Side-chain swaps in a nanobody designed against universal stress protein

The nanobody covers a surface of universal stress protein made mostly of strands and loops, where hydrophobic side chains lie among polar and charged ones. The structures are computed rather than measured, and so is every effect described here, which reflects how a predictive model rates the interface.

Target sequence: MTPYVLTVDAGTQDLRAADHLLLTLAAELALPEGTFGCTHLVRGDRPRVALSFAVESQEVLDAAREWLTAKGYEVTDGAPDEAGRAVLYPGSEALTGTLTIAELLSGSAIDRVTVLGAGSETAAETSVVTRDHIRPQWQNGELVLAVMPAAGGTLVPFEVPAPTPCCADH

Starting nanobody: QLQLVESGGGLVQAGGSLRLSCTASGSTYYMGWFRQGPGKEREFVASIWVGDGTTYYVDSVKGRFTISRDNAKNTLYLQMNSLKSEDTAVYYCAATDRQIPYEGLHWGKGTRVTVSS

Predicted structure:
Amino acid sequence: MTPYVLTVDAGTQDLRAADHLLLTLAAELALPEGTFGCTHLVRGDRPRVALSFAVESQEVLDAAREWLTAKGYEVTDGAPDEAGRAVLYPGSEALTGTLTIAELLSGSAIDRVTVLGAGSETAAETSVVTRDHIRPQWQNGELVLAVMPAAGGTLVPFEVPAPTPCCADH
Amino acid sequence: QLQLVESGGGLVQAGGSLRLSCTASGSTYYMGWFRQGPGKEREFVASIWVGDGTTYYVDSVKGRFTISRDNAKNTLYLQMNSLKSEDTAVYYCAATDRQIPYEGLHWGKGTRVTVSS
């Protein structure tokens, strides 16, 4: 439970650029390991990607606000919505390689894994091929990773790290 | 918003074949087929990643169904061979136009497949 939240709106429209900026800012601010860093889709005529940082102390929040404001970022208190896509979260750096659902849940802030488009439960021993890129999303107060079936009874995250060239190249 | 239009459903005898098509109105990142049989929940059938062409199948259709895509036409296909009565369902095309799951899958209206014995 992280009661202190800031929103940073740098006008980014590219998700890769937003992730990079989020991680860069978290490092420059030396934000503590309990921090949640999320992206949020700002809807409207020109959709943008805003960033949020949730921290566990007023002192950290105040220092972050001051630094970001001095750098010229637009900073507001609170989160833009309750549906953030988590880029930085407790345990996030260890989610690499192939892990079971049980390992994902026990080793990170992820609360639940769901198979997208289906209603069935999946065994905790099922392997997830992370591709070193795990971006769960807040849904109704839970941090949820959406996955889908893959070869050999494994799962893959719905979101992949980067597009590979399309088949038109070969 | 992304629109998906399925076609190719119909009545076929067990052991027969059908080919389903789904045309997307815009760029897609992931496309797949799901089905809902009478009195059952919707289930995953097959999917394809648009970028690298990687495919996945539920075990019950492996070796009988083939998913493919024509990138130039933005059209997804499902070739269904050796059809069984248990394959009777409404088949739905699903897709995303982005790699982030903010809004989940976009769905077509479905096409009905009936396999008679």
């Amino acid at each position: 439970m992280t009661p202190y939240v800031l929103t940073v709106d740098a006008g980014t429209q590219d998700l890769r650029a937003a992730d990079h900026l989020l991680l860069t800012l978290a490092a420059e601010l030396a934000l503590p390991e309990g921090t949640f860093g999320c992206t949020h889709l700002v809807r409207g005529d020109r959709p943008r990607v805003a960033l949020s940082f949730a921290v566990e102390s007023q002192e950290v929040l105040d220092a972050a606000r001051e630094w970001l404001t001095a750098k010229g970022y637009e900073v507001t208190d609170g989160a833009p919505d309750e549906a953030g896509r988590a880029v930085l979260y407790p345990g996030s750096e260890a989610l690499t390689g192939t892990l079971t659902i049980a390992e994902l849940l026990s080793g990170s802030a992820i609360d639940r894994v769901t198979v997208l488009g289906a209603g069935s439960e999946t065994a905790a021993e099922t392997s997830v091929v992370t591709r070193d890129h795990i971006r769960p999303q807040w849904q109704n107060g839970e941090l949820v990773l959406a996955v889908m079936p893959a070869a050999g009874g494994t799962l893959v995250p719905f979101e992949v790290p980067a597009p590979t060239p399309c088949c038109a190249d070969h | 918003q992304l629109q998906l239009v399925e076609s190719g459903g119909g009545l076929v005898q067990a052991g027969g074949s059908l080919r389903l098509s789904c045309t997307a109105s815009g760029s897609t990142y992931y496309m797949g087929w799901f089905r809902q049989g009478p009195g059952k929940e919707r289930e995953f059938v097959a999917s394809i990643w648009v970028g690298d062409g990687t495919t996945y199948y539920v075990d019950s259709v492996k070796g009988r169904f083939t998913i493919s895509r024509d990138n130039a036409k933005n059209t997804l296909y499902l070739q269904m061979n050796s059809l069984k009565s248990e394959d009777t369902a409404v088949y739905y095309c699903a897709a995303t136009d982005r790699q982030i799951p903010y809004e989940g899958l976009h769905w077509g209206k479905g096409t009905r497949v009936t396999v008679s014995s």

Residues are numbered sequentially along each chain, without an antibody scheme. At the start, the binder's Tyr30, Trp49, Thr96, Pro101 and Leu105 gather around target Phe158. Each design is built from the best so far, the incumbent, and compared with it.

Design 1 combines I100A and L105R and is disfavored by the calculation. Binder Ile100 originally rests against target Leu15 and Arg85, and binder Leu105 against target Leu116 and Phe158. After the swaps, the nanobody cannot be placed reliably. Either trimming a nonpolar side chain or bringing charge into a hydrophobic patch could be responsible.

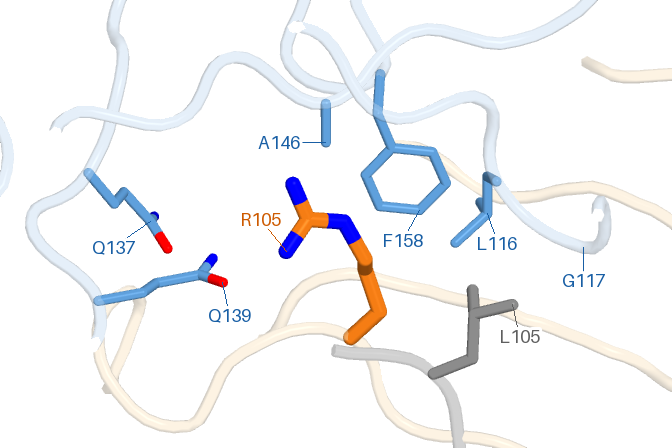
L105R is shown near target Leu116 and Phe158, with the old side chain gray, the new one orange and target residues blue. These views use one predicted model apiece and draw its polar contacts as dashes; the text goes by what most predictions agree on, which may be fewer bonds.

The calculation favors design 2, P101D, which becomes the incumbent. The proline lies against target Phe158, whereas the aspartate only grazes target Gln137. The nanobody shifts, and its Tyr56 meets target Val156. Since the aspartate touches so little, the gain may come from repositioning once proline no longer constrains the loop.

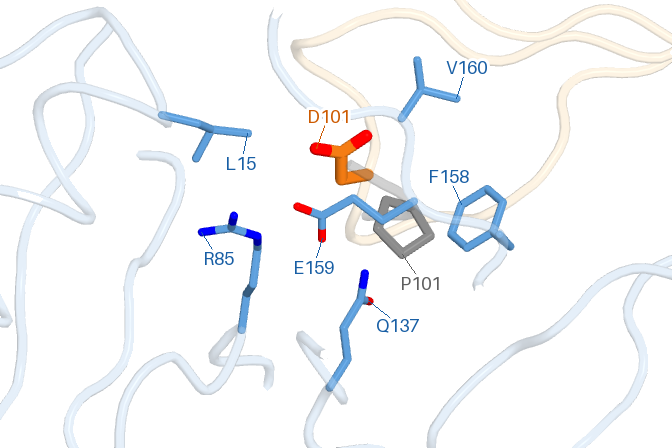
P101D is shown with target Gln137, Phe158 and Glu159.

Design 3, with Y29I, Y30P and E103M, is disfavored. In the incumbent, binder Tyr29 touches target Val160, binder Tyr30 touches target Met148, and binder Glu103 has no stable partner. The variant has no dependable placement. Losing the rings or restricting the backbone with proline might explain this, but the effects cannot be separated.

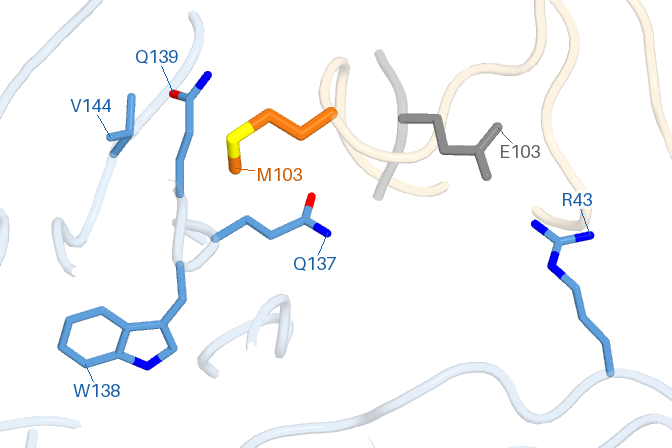
E103M is shown with target Arg43, Gln137, Trp138 and Gln139.

Design 4 pairs D101E with Y102W, and the calculation strongly favors it. In a shifted pose, binder Glu101 forms a salt bridge with target Arg43, lies against target Leu41 and hydrogen bonds to that residue's backbone. Its own backbone bonds to target Gln137, although its charge sits near the like charge of target Asp81. Binder Tyr102 touches only target Gln137, but the larger tryptophan spreads across target Leu116, Gln137, Gln139, Val144, Ala146 and Phe158, with backbone hydrogen bonds to the glutamines. Both swaps carry forward, and this design alone cannot divide the credit.

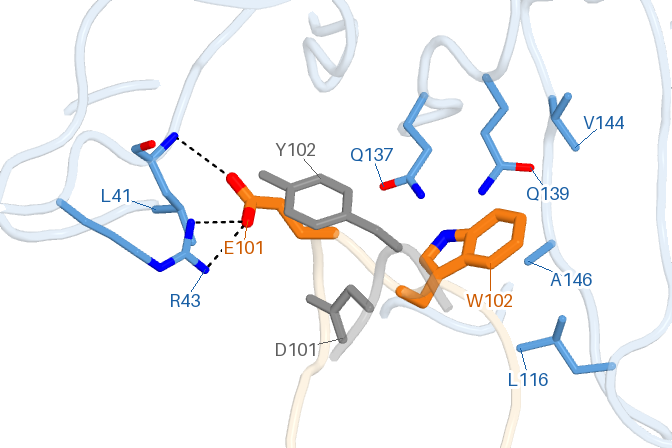
Y102W and D101E are shown with target Leu41, Arg43, Gln137 and Gln139, the old binder laid onto the new pose.

Design 5, W102Y, is neither favored nor disfavored. Tyrosine keeps the backbone bonds to target Gln137 and Gln139 and still reaches target Leu116, Ala146 and Phe158, while binder Tyr29 loses its hydrogen bonds without evident net cost. Either ring therefore seems adequate, which points to Glu101 as the main source of the preceding gain. The incumbent keeps Trp102.

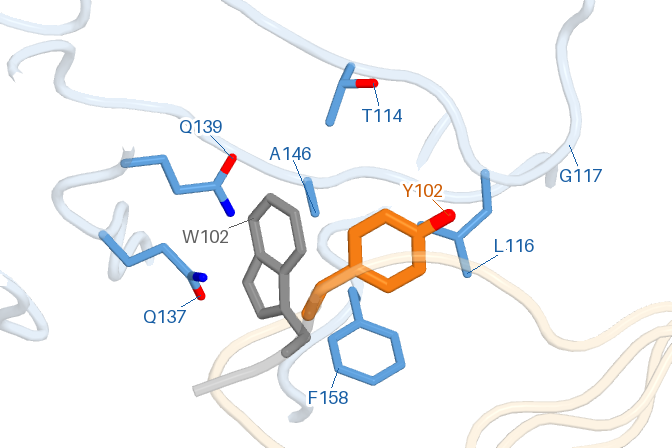
W102Y is shown with target Leu116, Gln137, Gln139, Ala146 and Phe158.

Y29W, Y30F and Y56R together make design 6, which is strongly disfavored. Binder Tyr29 hydrogen bonds to the target backbone at Phe158 and Val160, but tryptophan finds no lasting contact. Binder Phe30 still meets target Met148 and Phe158. Binder Tyr56 bonds to target Arg131 and covers target Ala150 and Ala151; arginine instead reaches target Val156 and Pro157 and puts a positive charge near Arg131. Repulsion may contribute, as may the accompanying shift, which breaks binder Glu101's salt bridge.

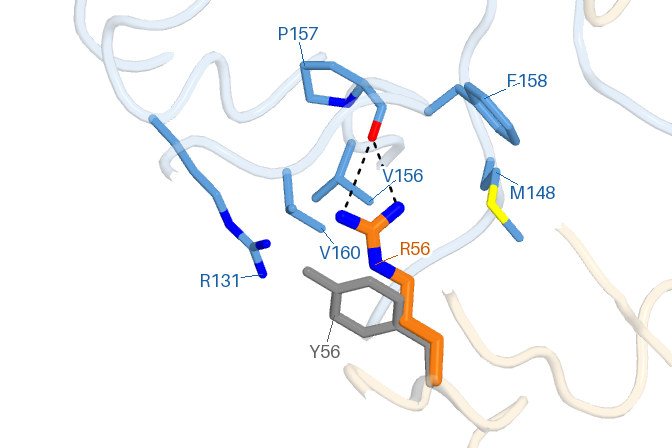
Y56R is shown with target Arg131, Val156 and Pro157, the old binder laid onto the new pose.

The calculation strongly disfavors design 7, the single swap E101D. Aspartate keeps the charge but is one methylene shorter. It loses the links to target Arg43 and Leu41 and merely brushes target Gln137 as the nanobody moves. In this background, glutamate's extra reach appears to hold the loop in position.

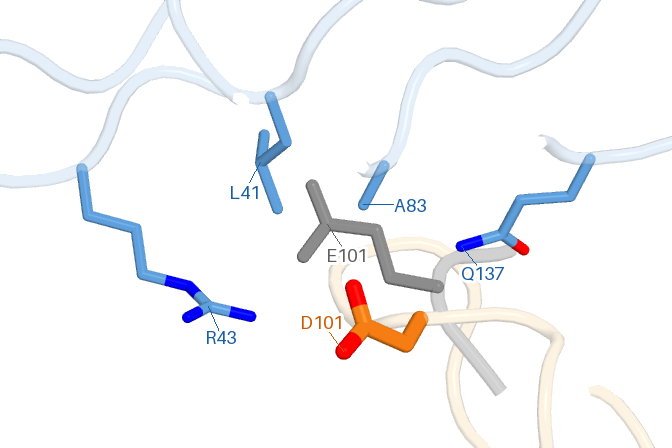
E101D is shown with target Leu41, Arg43, Ala83 and Gln137.

Design 8 introduces Y29N, Q99P and W102G and is heavily disfavored. Binder Asn29 only skims the target, while binder Pro99 settles against target Phe158 more closely than the glutamine does. Glycine gives up the tryptophan's broad footprint and backbone bonds, leaving a faint touch on target Gln139, and the pose changes. The missing ring is a plausible cause, though it is not isolated here.

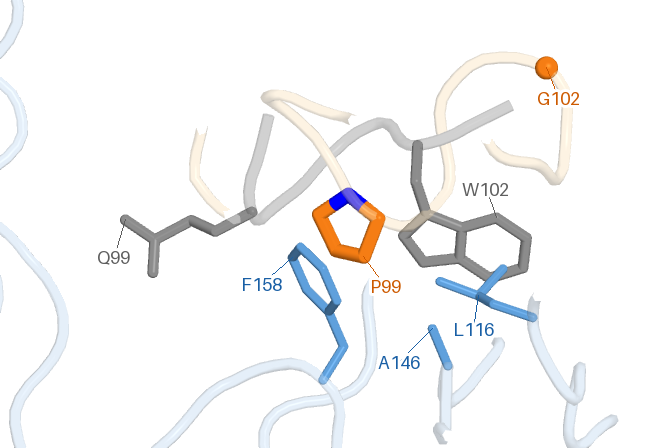
W102G and Q99P are shown with target Leu116, Ala146 and Phe158, the old binder laid onto the new pose.

D52M, in design 9, is disfavored by a wide margin. The aspartate has no consistent target partner, and methionine gains one in target Val160. However, the nanobody shifts: its Trp49 leaves target Val156, its Tyr56 leaves target Ala151, and its Trp102 loses the backbone bond to target Gln137. The added hydrophobic contact seems to cost more elsewhere than it supplies.

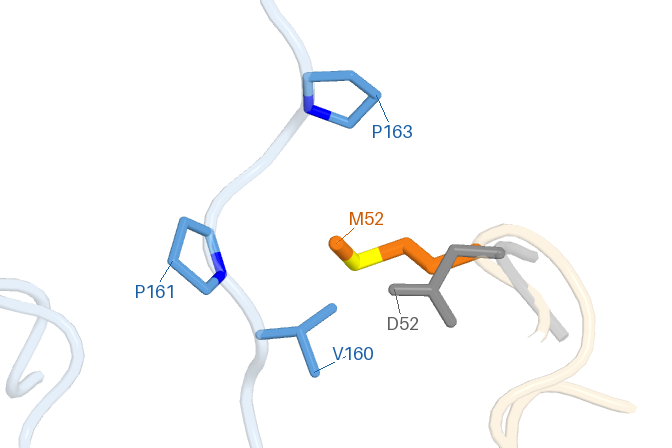
D52M is shown with target Val160, Pro161 and Pro163.

Design 10 carries Y29F, Y30V and W49I, a set the calculation strongly disfavors. Binder Phe29 lacks the hydroxyl and no longer engages the target steadily, although binder Val30 retains target Met148 and Phe158. Binder Trp49 spans target Met148, Val156 and Val160, of which isoleucine reaches only Val160. Thinner coverage of this hydrophobic stretch probably contributes.

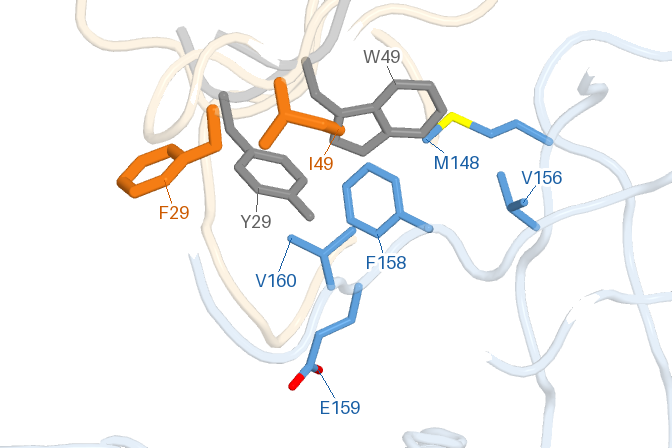
W49I and Y29F are shown with target Met148, Val156, Phe158 and Val160.

With S47H and W102Y, design 11 comes out about level with the incumbent. Binder Ser47 makes no regular contact, whereas histidine lies against target Met148 and Pro149 and hydrogen bonds to the proline's backbone. Binder Tyr102 touches just target Leu41 and Gln137, and binder Glu101 loses its hold on that leucine. Gains and losses may cancel, and neither swap is kept.

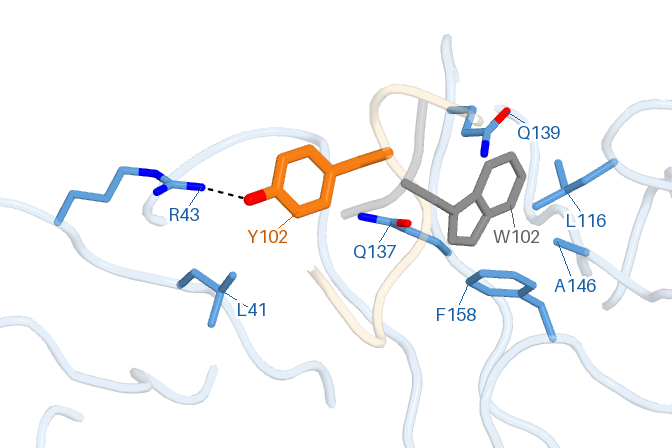
W102Y is shown with target Leu41, Leu116, Gln137 and Gln139.

Design 12 joins S47H to E101D and is strongly disfavored. The pose shifts, and binder His47 reaches only target Met148. Binder Asp101 gives up target Arg43 and Leu41 for glancing contact with target Gln137 and Gln139. The histidine apparently cannot offset the shorter acid on its own.

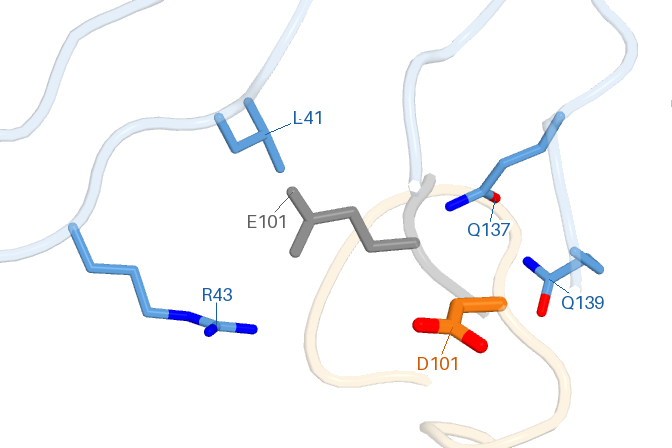
E101D is shown with target Leu41, Arg43, Gln137 and Gln139.

Design 13 combines S47H, T96S and E101D and is favored by the calculation, so all three enter the incumbent. Binder His47 contacts target Met148 and Pro149 and bonds to the latter's backbone. Binder Ser96 touches target Phe158 as the threonine does, and binder Asp101 again lacks the salt bridge. Elsewhere, binder Trp49 trades target Val156 for Phe158, while binder Tyr56 and Gln99 pick up target Val156 and Leu15, respectively. Only T96S separates this design from design 12, so it makes the difference in this background. Its own contacts do not show why, though removing a methyl group may let neighboring side chains settle better.

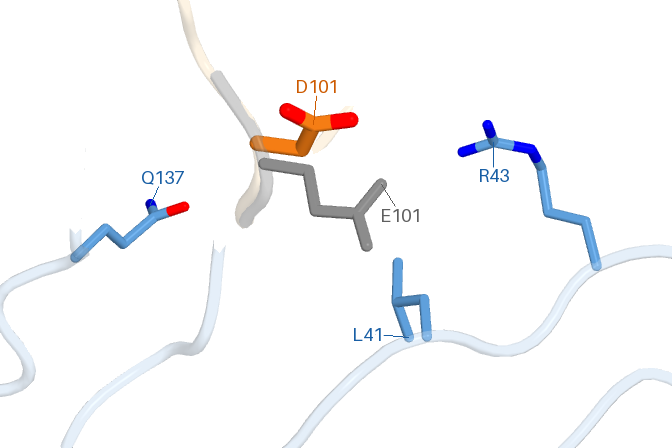
E101D is shown with target Leu41, Arg43 and Gln137.

The calculation strongly disfavors design 14, which contains Y30P, W49Y and E103R. Binder Pro30 loses the tyrosine's contact with target Met148 and Phe158. Binder Tyr49 keeps only target Val160, without the tryptophan's hydrogen bond to the backbone of target Phe158. Binder Arg103 gains hydrogen bonds to target Ala83, Gln137 and Trp138, but in the altered pose these seem insufficient to replace what is lost.

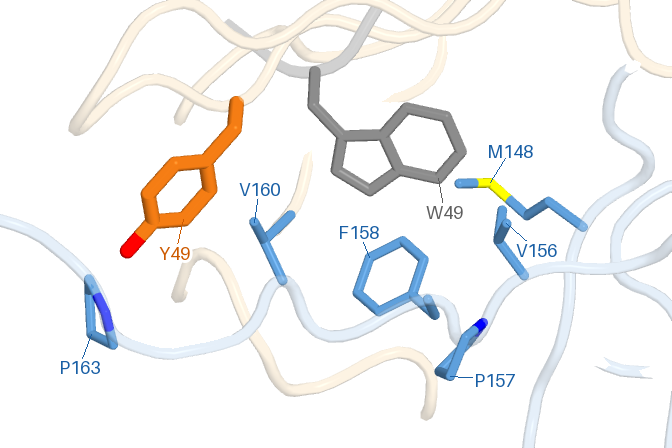
W49Y is shown with target Met148, Phe158 and Val160.

Design 15, with I100R and E103K, is also strongly disfavored. Binder Ile100 lies against target Arg85 and Gln137 in the incumbent, and binder Glu103 has no fixed partner. The variant yields no trustworthy arrangement, so its contacts cannot explain the result. Added positive charge near the target's arginines is one possible cause.

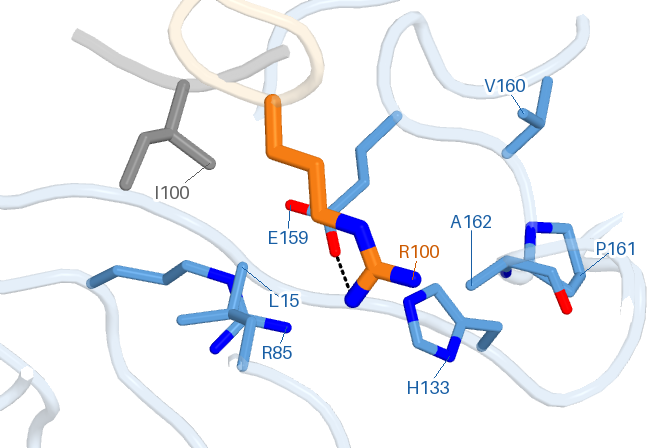
I100R is shown with target Leu15, Arg85 and Glu159.

Design 13 is the best overall and is strongly favored over the start, with a confidently predicted interface. It differs from the starting nanobody by S47H, T96S, P101D and Y102W.

Final nanobody: QLQLVESGGGLVQAGGSLRLSCTASGSTYYMGWFRQGPGKEREFVAHIWVGDGTTYYVDSVKGRFTISRDNAKNTLYLQMNSLKSEDTAVYYCAASDRQIDWEGLHWGKGTRVTVSS

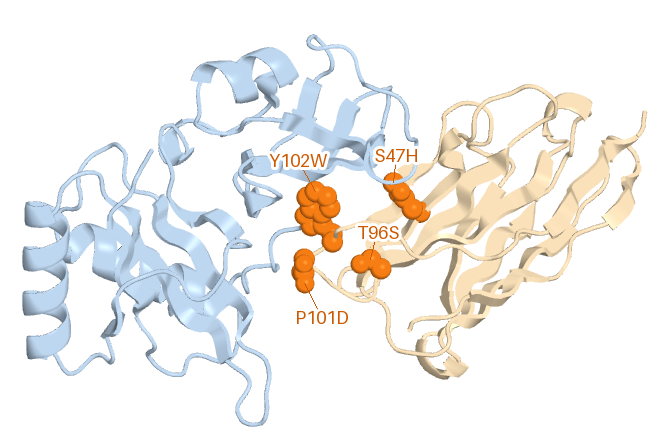
The whole final complex is shown with the target pale blue, the binder pale orange and side chains that differ from the start as orange spheres.

The predictions favor a binder that covers the target's hydrophobic stretch around Met148, Phe158 and Val160. The binder's Tyr29, Tyr30, Trp49 and Leu105 do this, with its Tyr56 over target Ala150, Ala151 and Val156 and its Ile100 against target Arg85, although these positions are varied only in combination. Binder position 102 suits an aromatic ring, tryptophan or tyrosine, beside target Gln137. At binder position 101, glutamate that reaches target Arg43 is preferred while the binder retains Thr96, but aspartate is favored when accompanied by both His47 and the smaller Ser96.

The predictions disfavor designs that add positive charge at binder positions 56, 100, 103 or 105, put proline at 30, shrink Trp49 or remove the ring at 102, all on the evidence of combined swaps. They also disfavor methionine in place of binder Asp52, where a new contact comes with the loss of established ones.